# Side-chain requirements of a nanobody interface with a cyclic nucleotide-binding domain

The site on this target, a cyclic nucleotide-binding domain-containing protein from Pseudomonadota, posed a problem of mixed chemistry. A helix presented aliphatic side chains among acidic and amide groups, while nearby strands and loops combined further nonpolar surface with scattered charges. A binder had to cover the hydrocarbon without leaving buried polar groups short of partners.

Target sequence: MSAFGALPDTFIEKVLQFGELVHLEKGELLFRKGERPESFFIVLSGDITIYDDTDAGRHNIRTTDIGESLGFPAMIALRPRMFSSVANCDCLVLRITSQHFAELYEWNLPQFAIFYMNLSRDMSRFLRNCAGVSDENDAVSD

Starting nanobody (VHH): EVQLVESGGGLVQAGGSLRLSCVASGIILSFLLVAWYRQPPGNERDWVATITGDTTQYADSVKGRFTVSRDNAKNTLYLQMNSLEPEDTATYYCWDFKHNIWGQGTLVTVSS

Computed backbone of the complex, before any changes:
Amino acid sequence: MSAFGALPDTFIEKVLQFGELVHLEKGELLFRKGERPESFFIVLSGDITIYDDTDAGRHNIRTTDIGESLGFPAMIALRPRMFSSVANCDCLVLRITSQHFAELYEWNLPQFAIFYMNLSRDMSRFLRNCAGVSDENDAVSD
Amino acid sequence: EVQLVESGGGLVQAGGSLRLSCVASGIILSFLLVAWYRQPPGNERDWVATITGDTTQYADSVKGRFTVSRDNAKNTLYLQMNSLEPEDTATYYCWDFKHNIWGQGTLVTVSS
């Protein structure tokens, strides 16, 4: 589980308790291009596609699966969403606000650091997808 | 050898009640997150209810009528379903997030 890798159950449970469960039906948007980023998300069930609608047409960037995070780059950069995201099926996601994220920092800094590294790895994979690089060779250190 | 086994389904009249059980074997049900889902006939699987530690959450369609609970000593997850309606007809599944495993399902049919 990407976002929760190398973390103890006690930390993961705290994250699940702090966050808000969001249920999406197939075809519902989780976030829209241009929205203010108050939060990021972790997929608990199902999968979600991040895409861009440009003048050249729709471009799918990355599909996120169970345990992966999305929406973190916009929240951490304090910039409007650059992309939209849509549920491909019935999805359960965990919404984590910037305030919840700060509270995790204060609660357990060593484990927060591991969590932050996991989220940064998800962001690195997303960046590679934006540049057109495949994840097929997932042994590459990000 | 690792399994989740649901039971307690059956035919019930609208307005009735049922209690579903999900017994885990080969694992200890996670304190992280366990959930009930349902698949209505001819439709995709939908989320019903989640229990994370002591916190419970419900889909809007079942809120106030369904209650999820667990008994850690019996390694069992429960779904108490009250005021059943025909649209609650579905196969009900339990799911454990940590191990990403599903039970085989138990059929609930609510007749009008």

Residues were numbered sequentially along each chain rather than by an antibody convention. All structures, and the effect of every change, were computed rather than measured.

In the starting model, the binder's CDR1 lay against the target helix, CDR2 reached target L16 and L21, and CDR3 covered target M1, F4, L44 and I66. Framework residues met target H23, K26, S45, D90 and L92. Each step was made from, and compared with, the parent sequence, meaning the best design up to that point.

## 1. L33→F/F97→Q

The paired change L33→F/F97→Q was predicted to weaken binding greatly. In the parent sequence, L33 rested on target L16, and F97 lay against target M1, F4, L44 and I66. The variant could not be placed reliably on the target. Crowding at position 33 and a polar amide facing a nonpolar patch were both plausible causes.

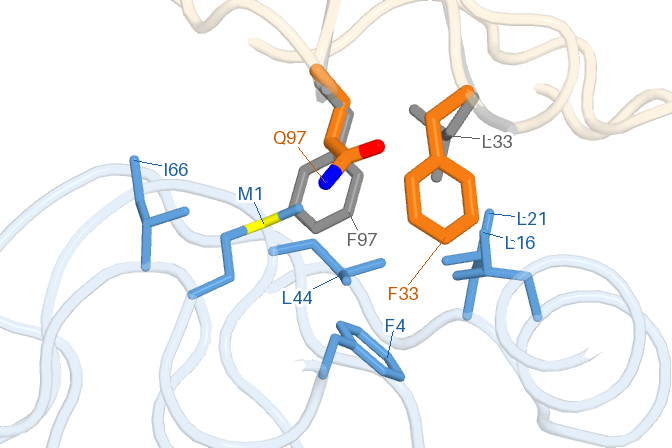
L33→F/F97→Q laid onto the earlier design's pose near target M1, F4, L16, L21, L44 and I66, with old side chains gray, new ones orange and target residues blue. Dashes in these pictures mark polar contacts in a single prediction; the text goes by what most predictions agree on, which may be fewer bonds.

## 2. T50→W/N100→Y

Predicted binding was much weaker with T50→W/N100→Y. Binder T50 had contacted target L21, while binder N100 only grazed target I66. No dependable binding geometry emerged for the variant. One or both aromatic rings may have been too large for the available space.

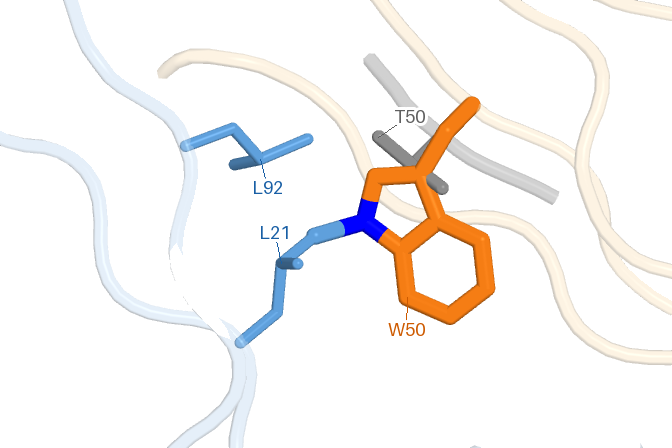
T50→W beside target L21 and L92.

## 3. G53→S

G53→S was predicted to boost binding, and the variant became the parent sequence. The CDR2 glycine had scarcely reached target E13, whereas serine lay against it and hydrogen-bonded to both target E13 and Q17. A small hydroxyl group probably suited this polar edge of the helix.

Elsewhere, binder L33 gained contact with target L92, and binder D54 with target Q17. Binder W47, T50 and T52 lost their packing against target L92, L21 and L16, respectively.

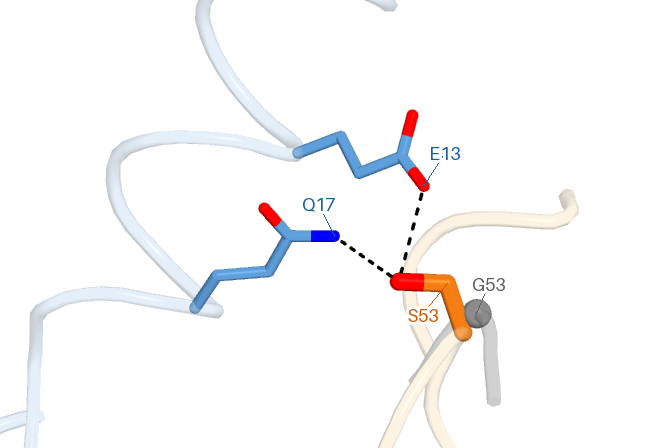
G53→S with target E13 and Q17.

## 4. T52→S

T52→S was predicted to diminish binding. The CDR2 threonine had only brushed target L21, and serine made no consistent contact; binder L33 also lost target L92. Since threonine contributed so little directly, its methyl group may have mattered for holding the loop in shape.

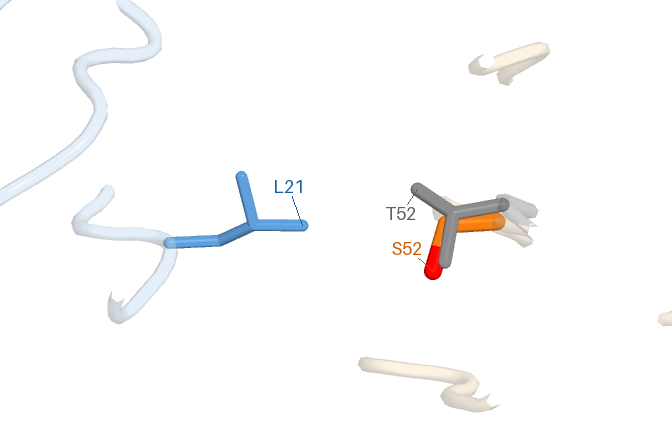
T52→S near target L21.

## 5. L32→Y

The CDR1 change L32→Y was predicted to be very harmful. Tyrosine met the same target residues as leucine, namely D9, I12, E13 and L16, while binder L33 shifted from target L92 to L44. These contacts did not explain so large a loss, although the bulky ring may have fitted the helix poorly.

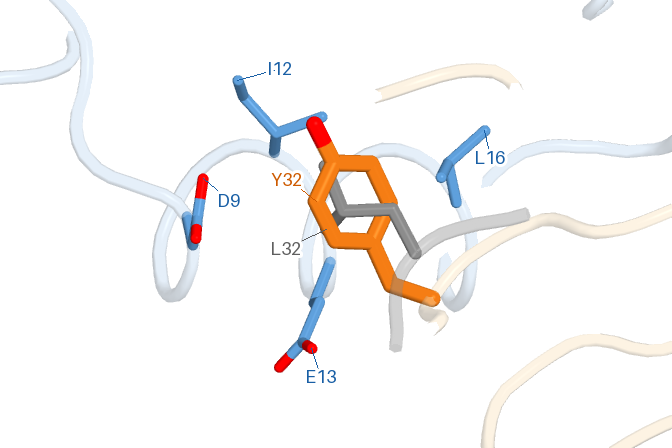
L32→Y against target D9, I12, E13 and L16.

## 6. S53→T/D54→E

With S53→T/D54→E, predicted binding was weaker. Threonine only skimmed target E13 and Q17, losing the hydrogen bonds that serine had made. Glutamate preserved the aspartate's contact with target Q17, and binder F97 parted from target I66. The missing hydrogen bonds offered the simplest explanation, but the two changes were not separated.

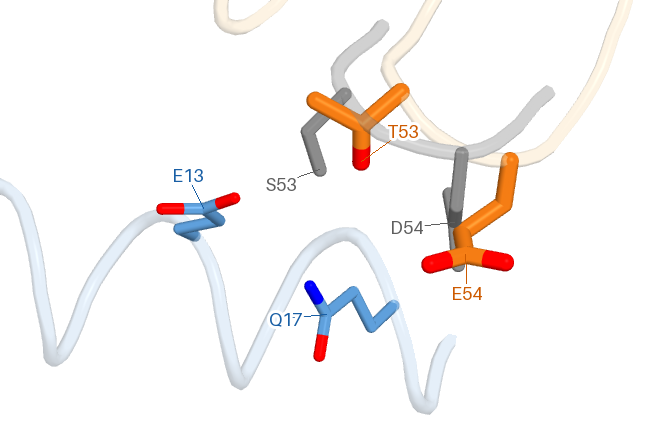
S53→T/D54→E beside target E13 and Q17.

## 7. K98→R

K98→R was predicted to be harmless but brought no clear gain, so the parent sequence was kept. The CDR3 lysine had both packed against target D9 and formed a salt bridge with it. Arginine retained only the salt bridge, suggesting that the positive charge mattered more than the shape carrying it.

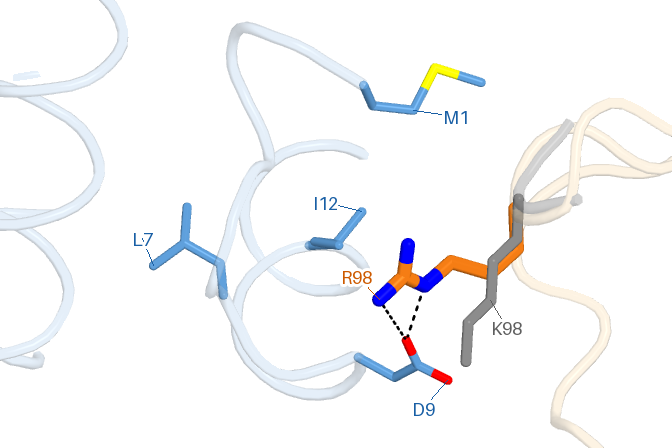
K98→R among target M1, L7, D9 and I12.

## 8. L32→P

L32→P was predicted to diminish binding sharply. Proline kept the leucine's contacts with target I12 and L16 but not those with D9 and E13, and binder L33 lost target L92. The compact ring covered less of the helix, and its constraint on the backbone may also have distorted CDR1.

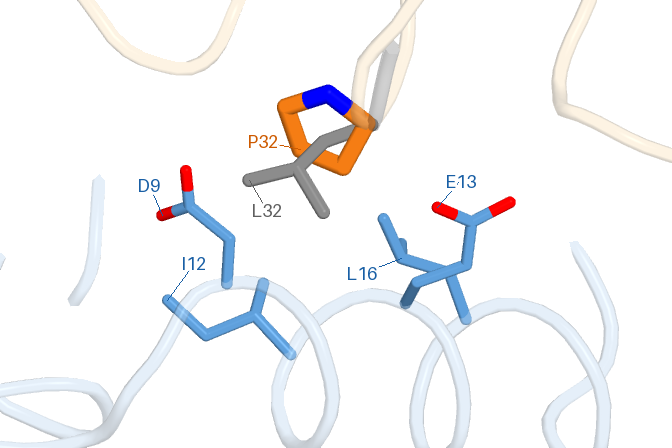
L32→P facing target D9, I12, E13 and L16.

## 9. L32→E/S53→D

Predicted binding was far weaker after L32→E/S53→D. Binder L32 had spanned target D9, I12, E13 and L16, and binder S53 had hydrogen-bonded to target E13 and Q17. The variant's position was too uncertain to assign contacts. Adding carboxylates opposite an already acidic helix probably caused repulsion, besides removing a nonpolar side chain and a hydrogen-bond donor.

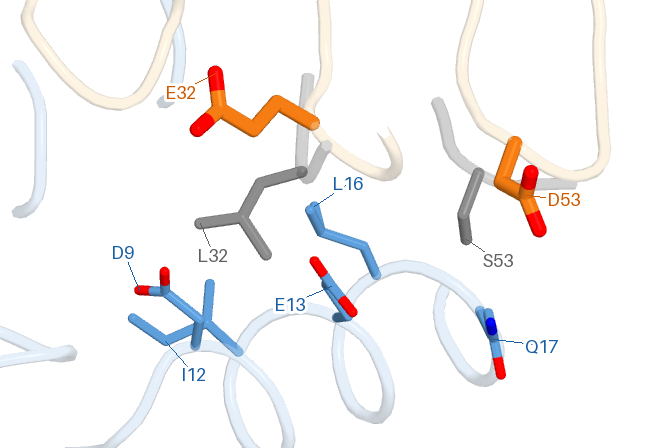
L32→E/S53→D with target D9, I12, E13, L16 and Q17.

## 10. F31→W/L32→N

F31→W/L32→N was predicted to weaken binding severely. In the parent sequence, F31 leaned on target E13, next to the stretch of helix covered by binder L32. The variant gave no trustworthy complex. Asparagine was plausibly a poor partner for target I12 and L16, though the larger ring at position 31 could have contributed.

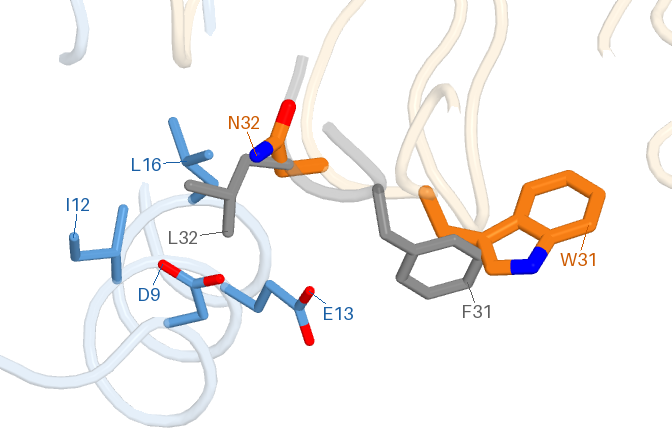
F31→W/L32→N near target D9, I12, E13 and L16.

## 11. L32→I/Q57→K

L32→I/Q57→K was predicted to strengthen binding, and both changes were carried forward. Isoleucine preserved the leucine's contacts with target D9, I12, E13 and L16. In CDR2, lysine lay against target L21 as glutamine had, and added a hydrogen bond to its backbone. Binder L33 lost target L92. The gain could have come from the new bond, the different branching at position 32, or both.

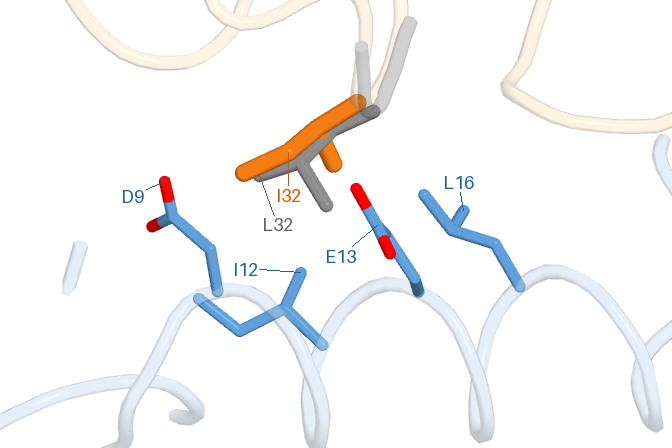
L32→I against target D9, I12, E13 and L16.

## 12. N100→D

N100→D was predicted to be harmful. The CDR3 asparagine by now rested against target I66, and aspartate did likewise, so the contacts offered no explanation. As the two side chains are similar in shape, the cost may have come from placing a charge beside nonpolar surface.

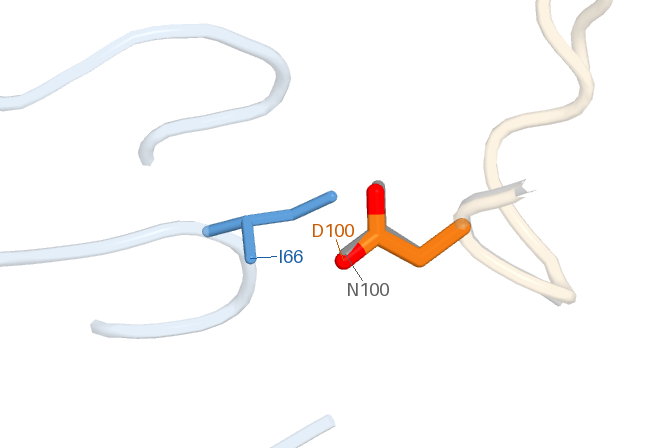
N100→D beside target I66.

## 13. F97→S

F97→S was predicted to diminish binding greatly. The phenyl ring had bridged target M1, F4, L44 and I66, and with serine in its place the binder had no reliable orientation. This single change isolated the importance of position 97. A small hydroxyl side chain presumably could not cover so broad a hydrophobic patch, a reading also consistent with the glutamine variant in step 1.

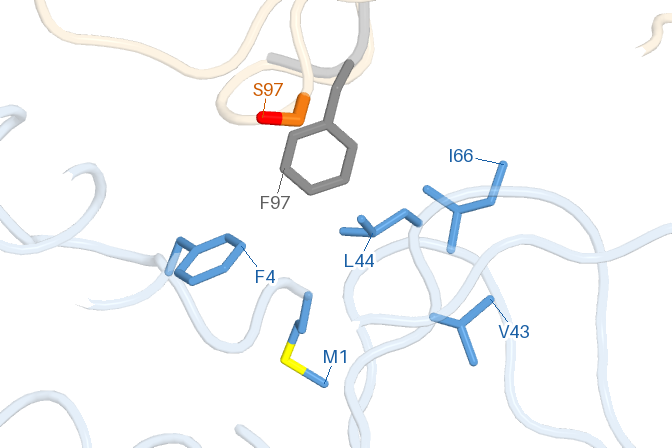
F97→S among target M1, F4, V43, L44 and I66.

## 14. K57→L

With K57→L, predicted binding was much weaker. Leucine still touched target L21 but could not reproduce the lysine's hydrogen bond to its backbone. Nonpolar contact alone therefore appeared insufficient, and the amino group or its charge probably mattered. Because glutamine was not restored, this comparison did not settle which change had helped in step 11.

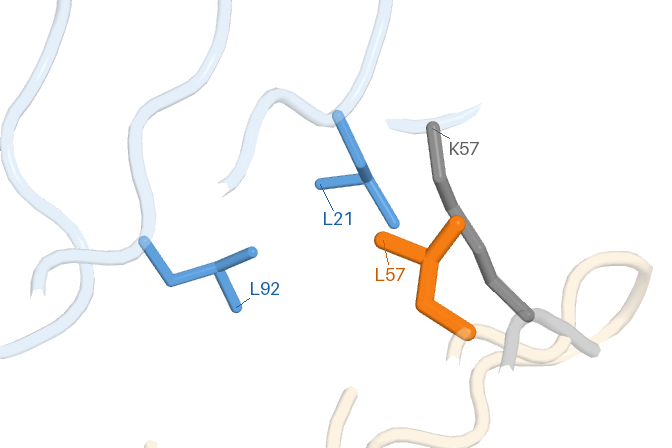
K57→L with target L21 and L92.

## 15. F31→N

F31→N was predicted to be helpful, and it entered the parent sequence. By this stage the CDR1 phenylalanine had no persistent contact with the target, and asparagine only grazed target E13. So light a contact hardly explained the gain. Replacing an unengaged hydrophobic ring with a polar group may have favored a suitable loop conformation.

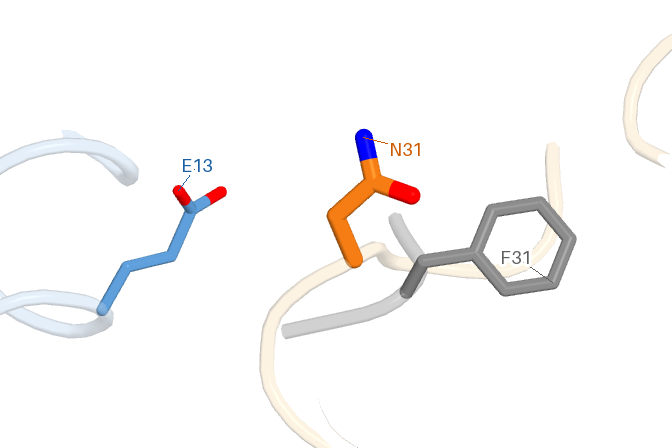
F31→N near target E13.

## 16. L33→V

L33→V was predicted to weaken binding substantially. Valine still met target L16, as leucine had, but binder S53 exchanged its hydrogen bond to target Q17 for one to E13, and binder K98 stopped packing against target D9. The shorter side chain may have altered how the binder sat on the helix, with effects reaching both other loops.

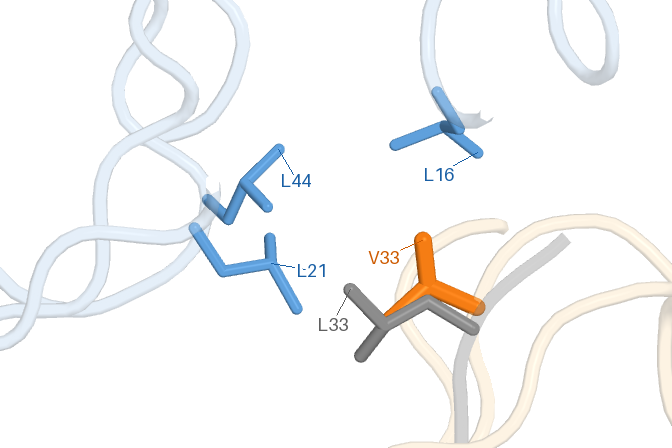
L33→V beside target L16, L21 and L44.

## 17. D54→H/F97→S

The combination D54→H/F97→S was predicted to be highly harmful. Histidine kept the aspartate's contact with target Q17, but serine held none of the phenylalanine's contacts with target M1, F4, L44 and I66. Binder S53 also lost its packing against target E13 and its hydrogen bond to Q17. Given step 13, F97→S could have sufficed for the loss, leaving the effect of histidine unresolved.

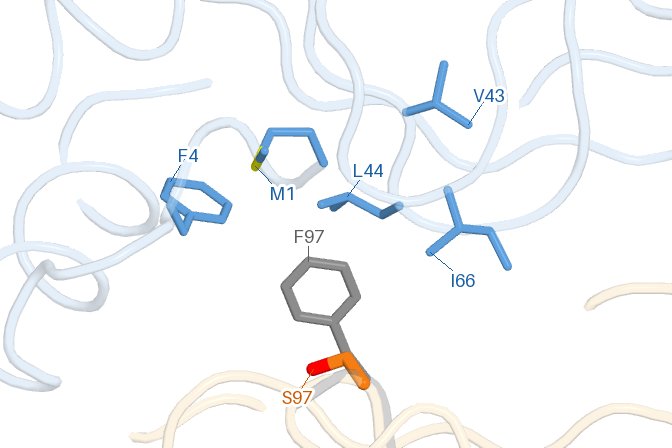
F97→S facing target M1, F4, V43, L44 and I66.

## 18. I32→M

Predicted binding was weaker with I32→M. Both side chains contacted target D9, I12 and L16, but with methionine, binder L33 lost its packing against target L16, as did binder S53 against target E13. The longer, unbranched chain may have held these neighbors away from the helix.

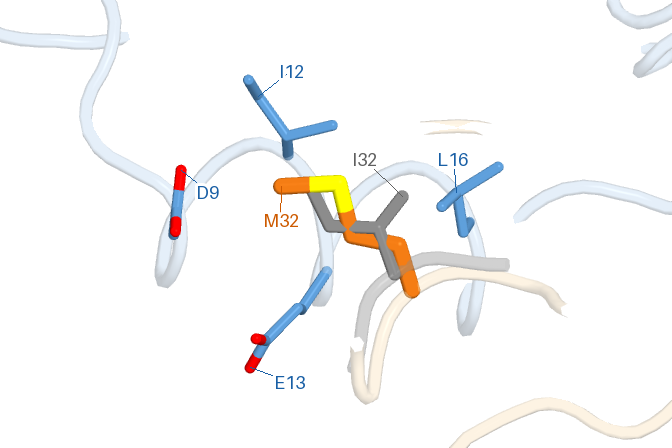
I32→M with target D9, I12, E13 and L16.

## The resulting design and the preferences of the site

The best design was the parent sequence established in step 15. It carried F31→N/L32→I/G53→S/Q57→K, its predicted binding was far stronger than that of the starting nanobody, and its interface was modelled with confidence.

Final sequence: EVQLVESGGGLVQAGGSLRLSCVASGIILSNILVAWYRQPPGNERDWVATITSDTTKYADSVKGRFTVSRDNAKNTLYLQMNSLEPEDTATYYCWDFKHNIWGQGTLVTVSS

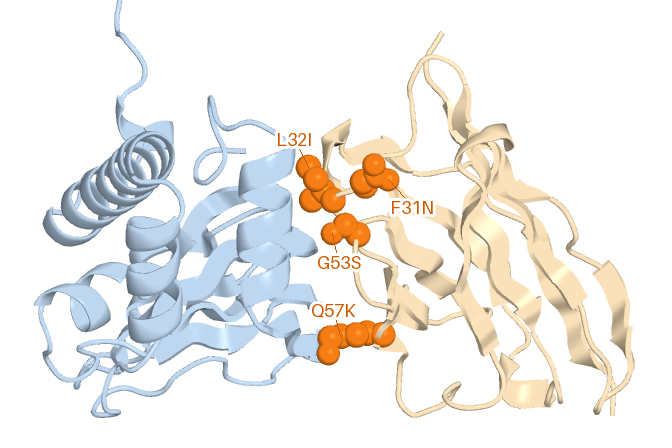
The whole final complex, with the target pale blue, the binder pale orange and the side chains that differ from the start as orange spheres.

The predictions favored a closely fitted nonpolar core in the binder. This comprised a phenyl ring at position 97 over target M1, F4, L44 and I66, a branched aliphatic residue (isoleucine or leucine) at 32 against the helix, and leucine rather than valine at 33 on target L16. Binder W95 and W47 added aromatic packing, binder Y37 hydrogen-bonded to target S45, and binder E44 paired with target K26, although none of these was varied.

Around that core, the predictions favored polar binder residues: serine at 53 for target E13 and Q17, lysine at 57 beside target L21, and either lysine or arginine at 98 for target D9. The backbone hydrogen bond from binder K57 was absent from the final model, so its role remained uncertain. Threonine at 52 and asparagine at 31 were preferred despite little direct contact.

The single changes to avoid were tyrosine, proline or methionine at binder position 32, valine at 33, serine at 52 or 97, leucine at 57 and aspartate at 100. Paired changes also argued against acids at 32 and 53 and large aromatics at 50 and 100. Overall, the predictions favored hydrophobic side chains matched in size and shape to the target's nonpolar patches, bordered by hydrogen-bond donors and positive charges.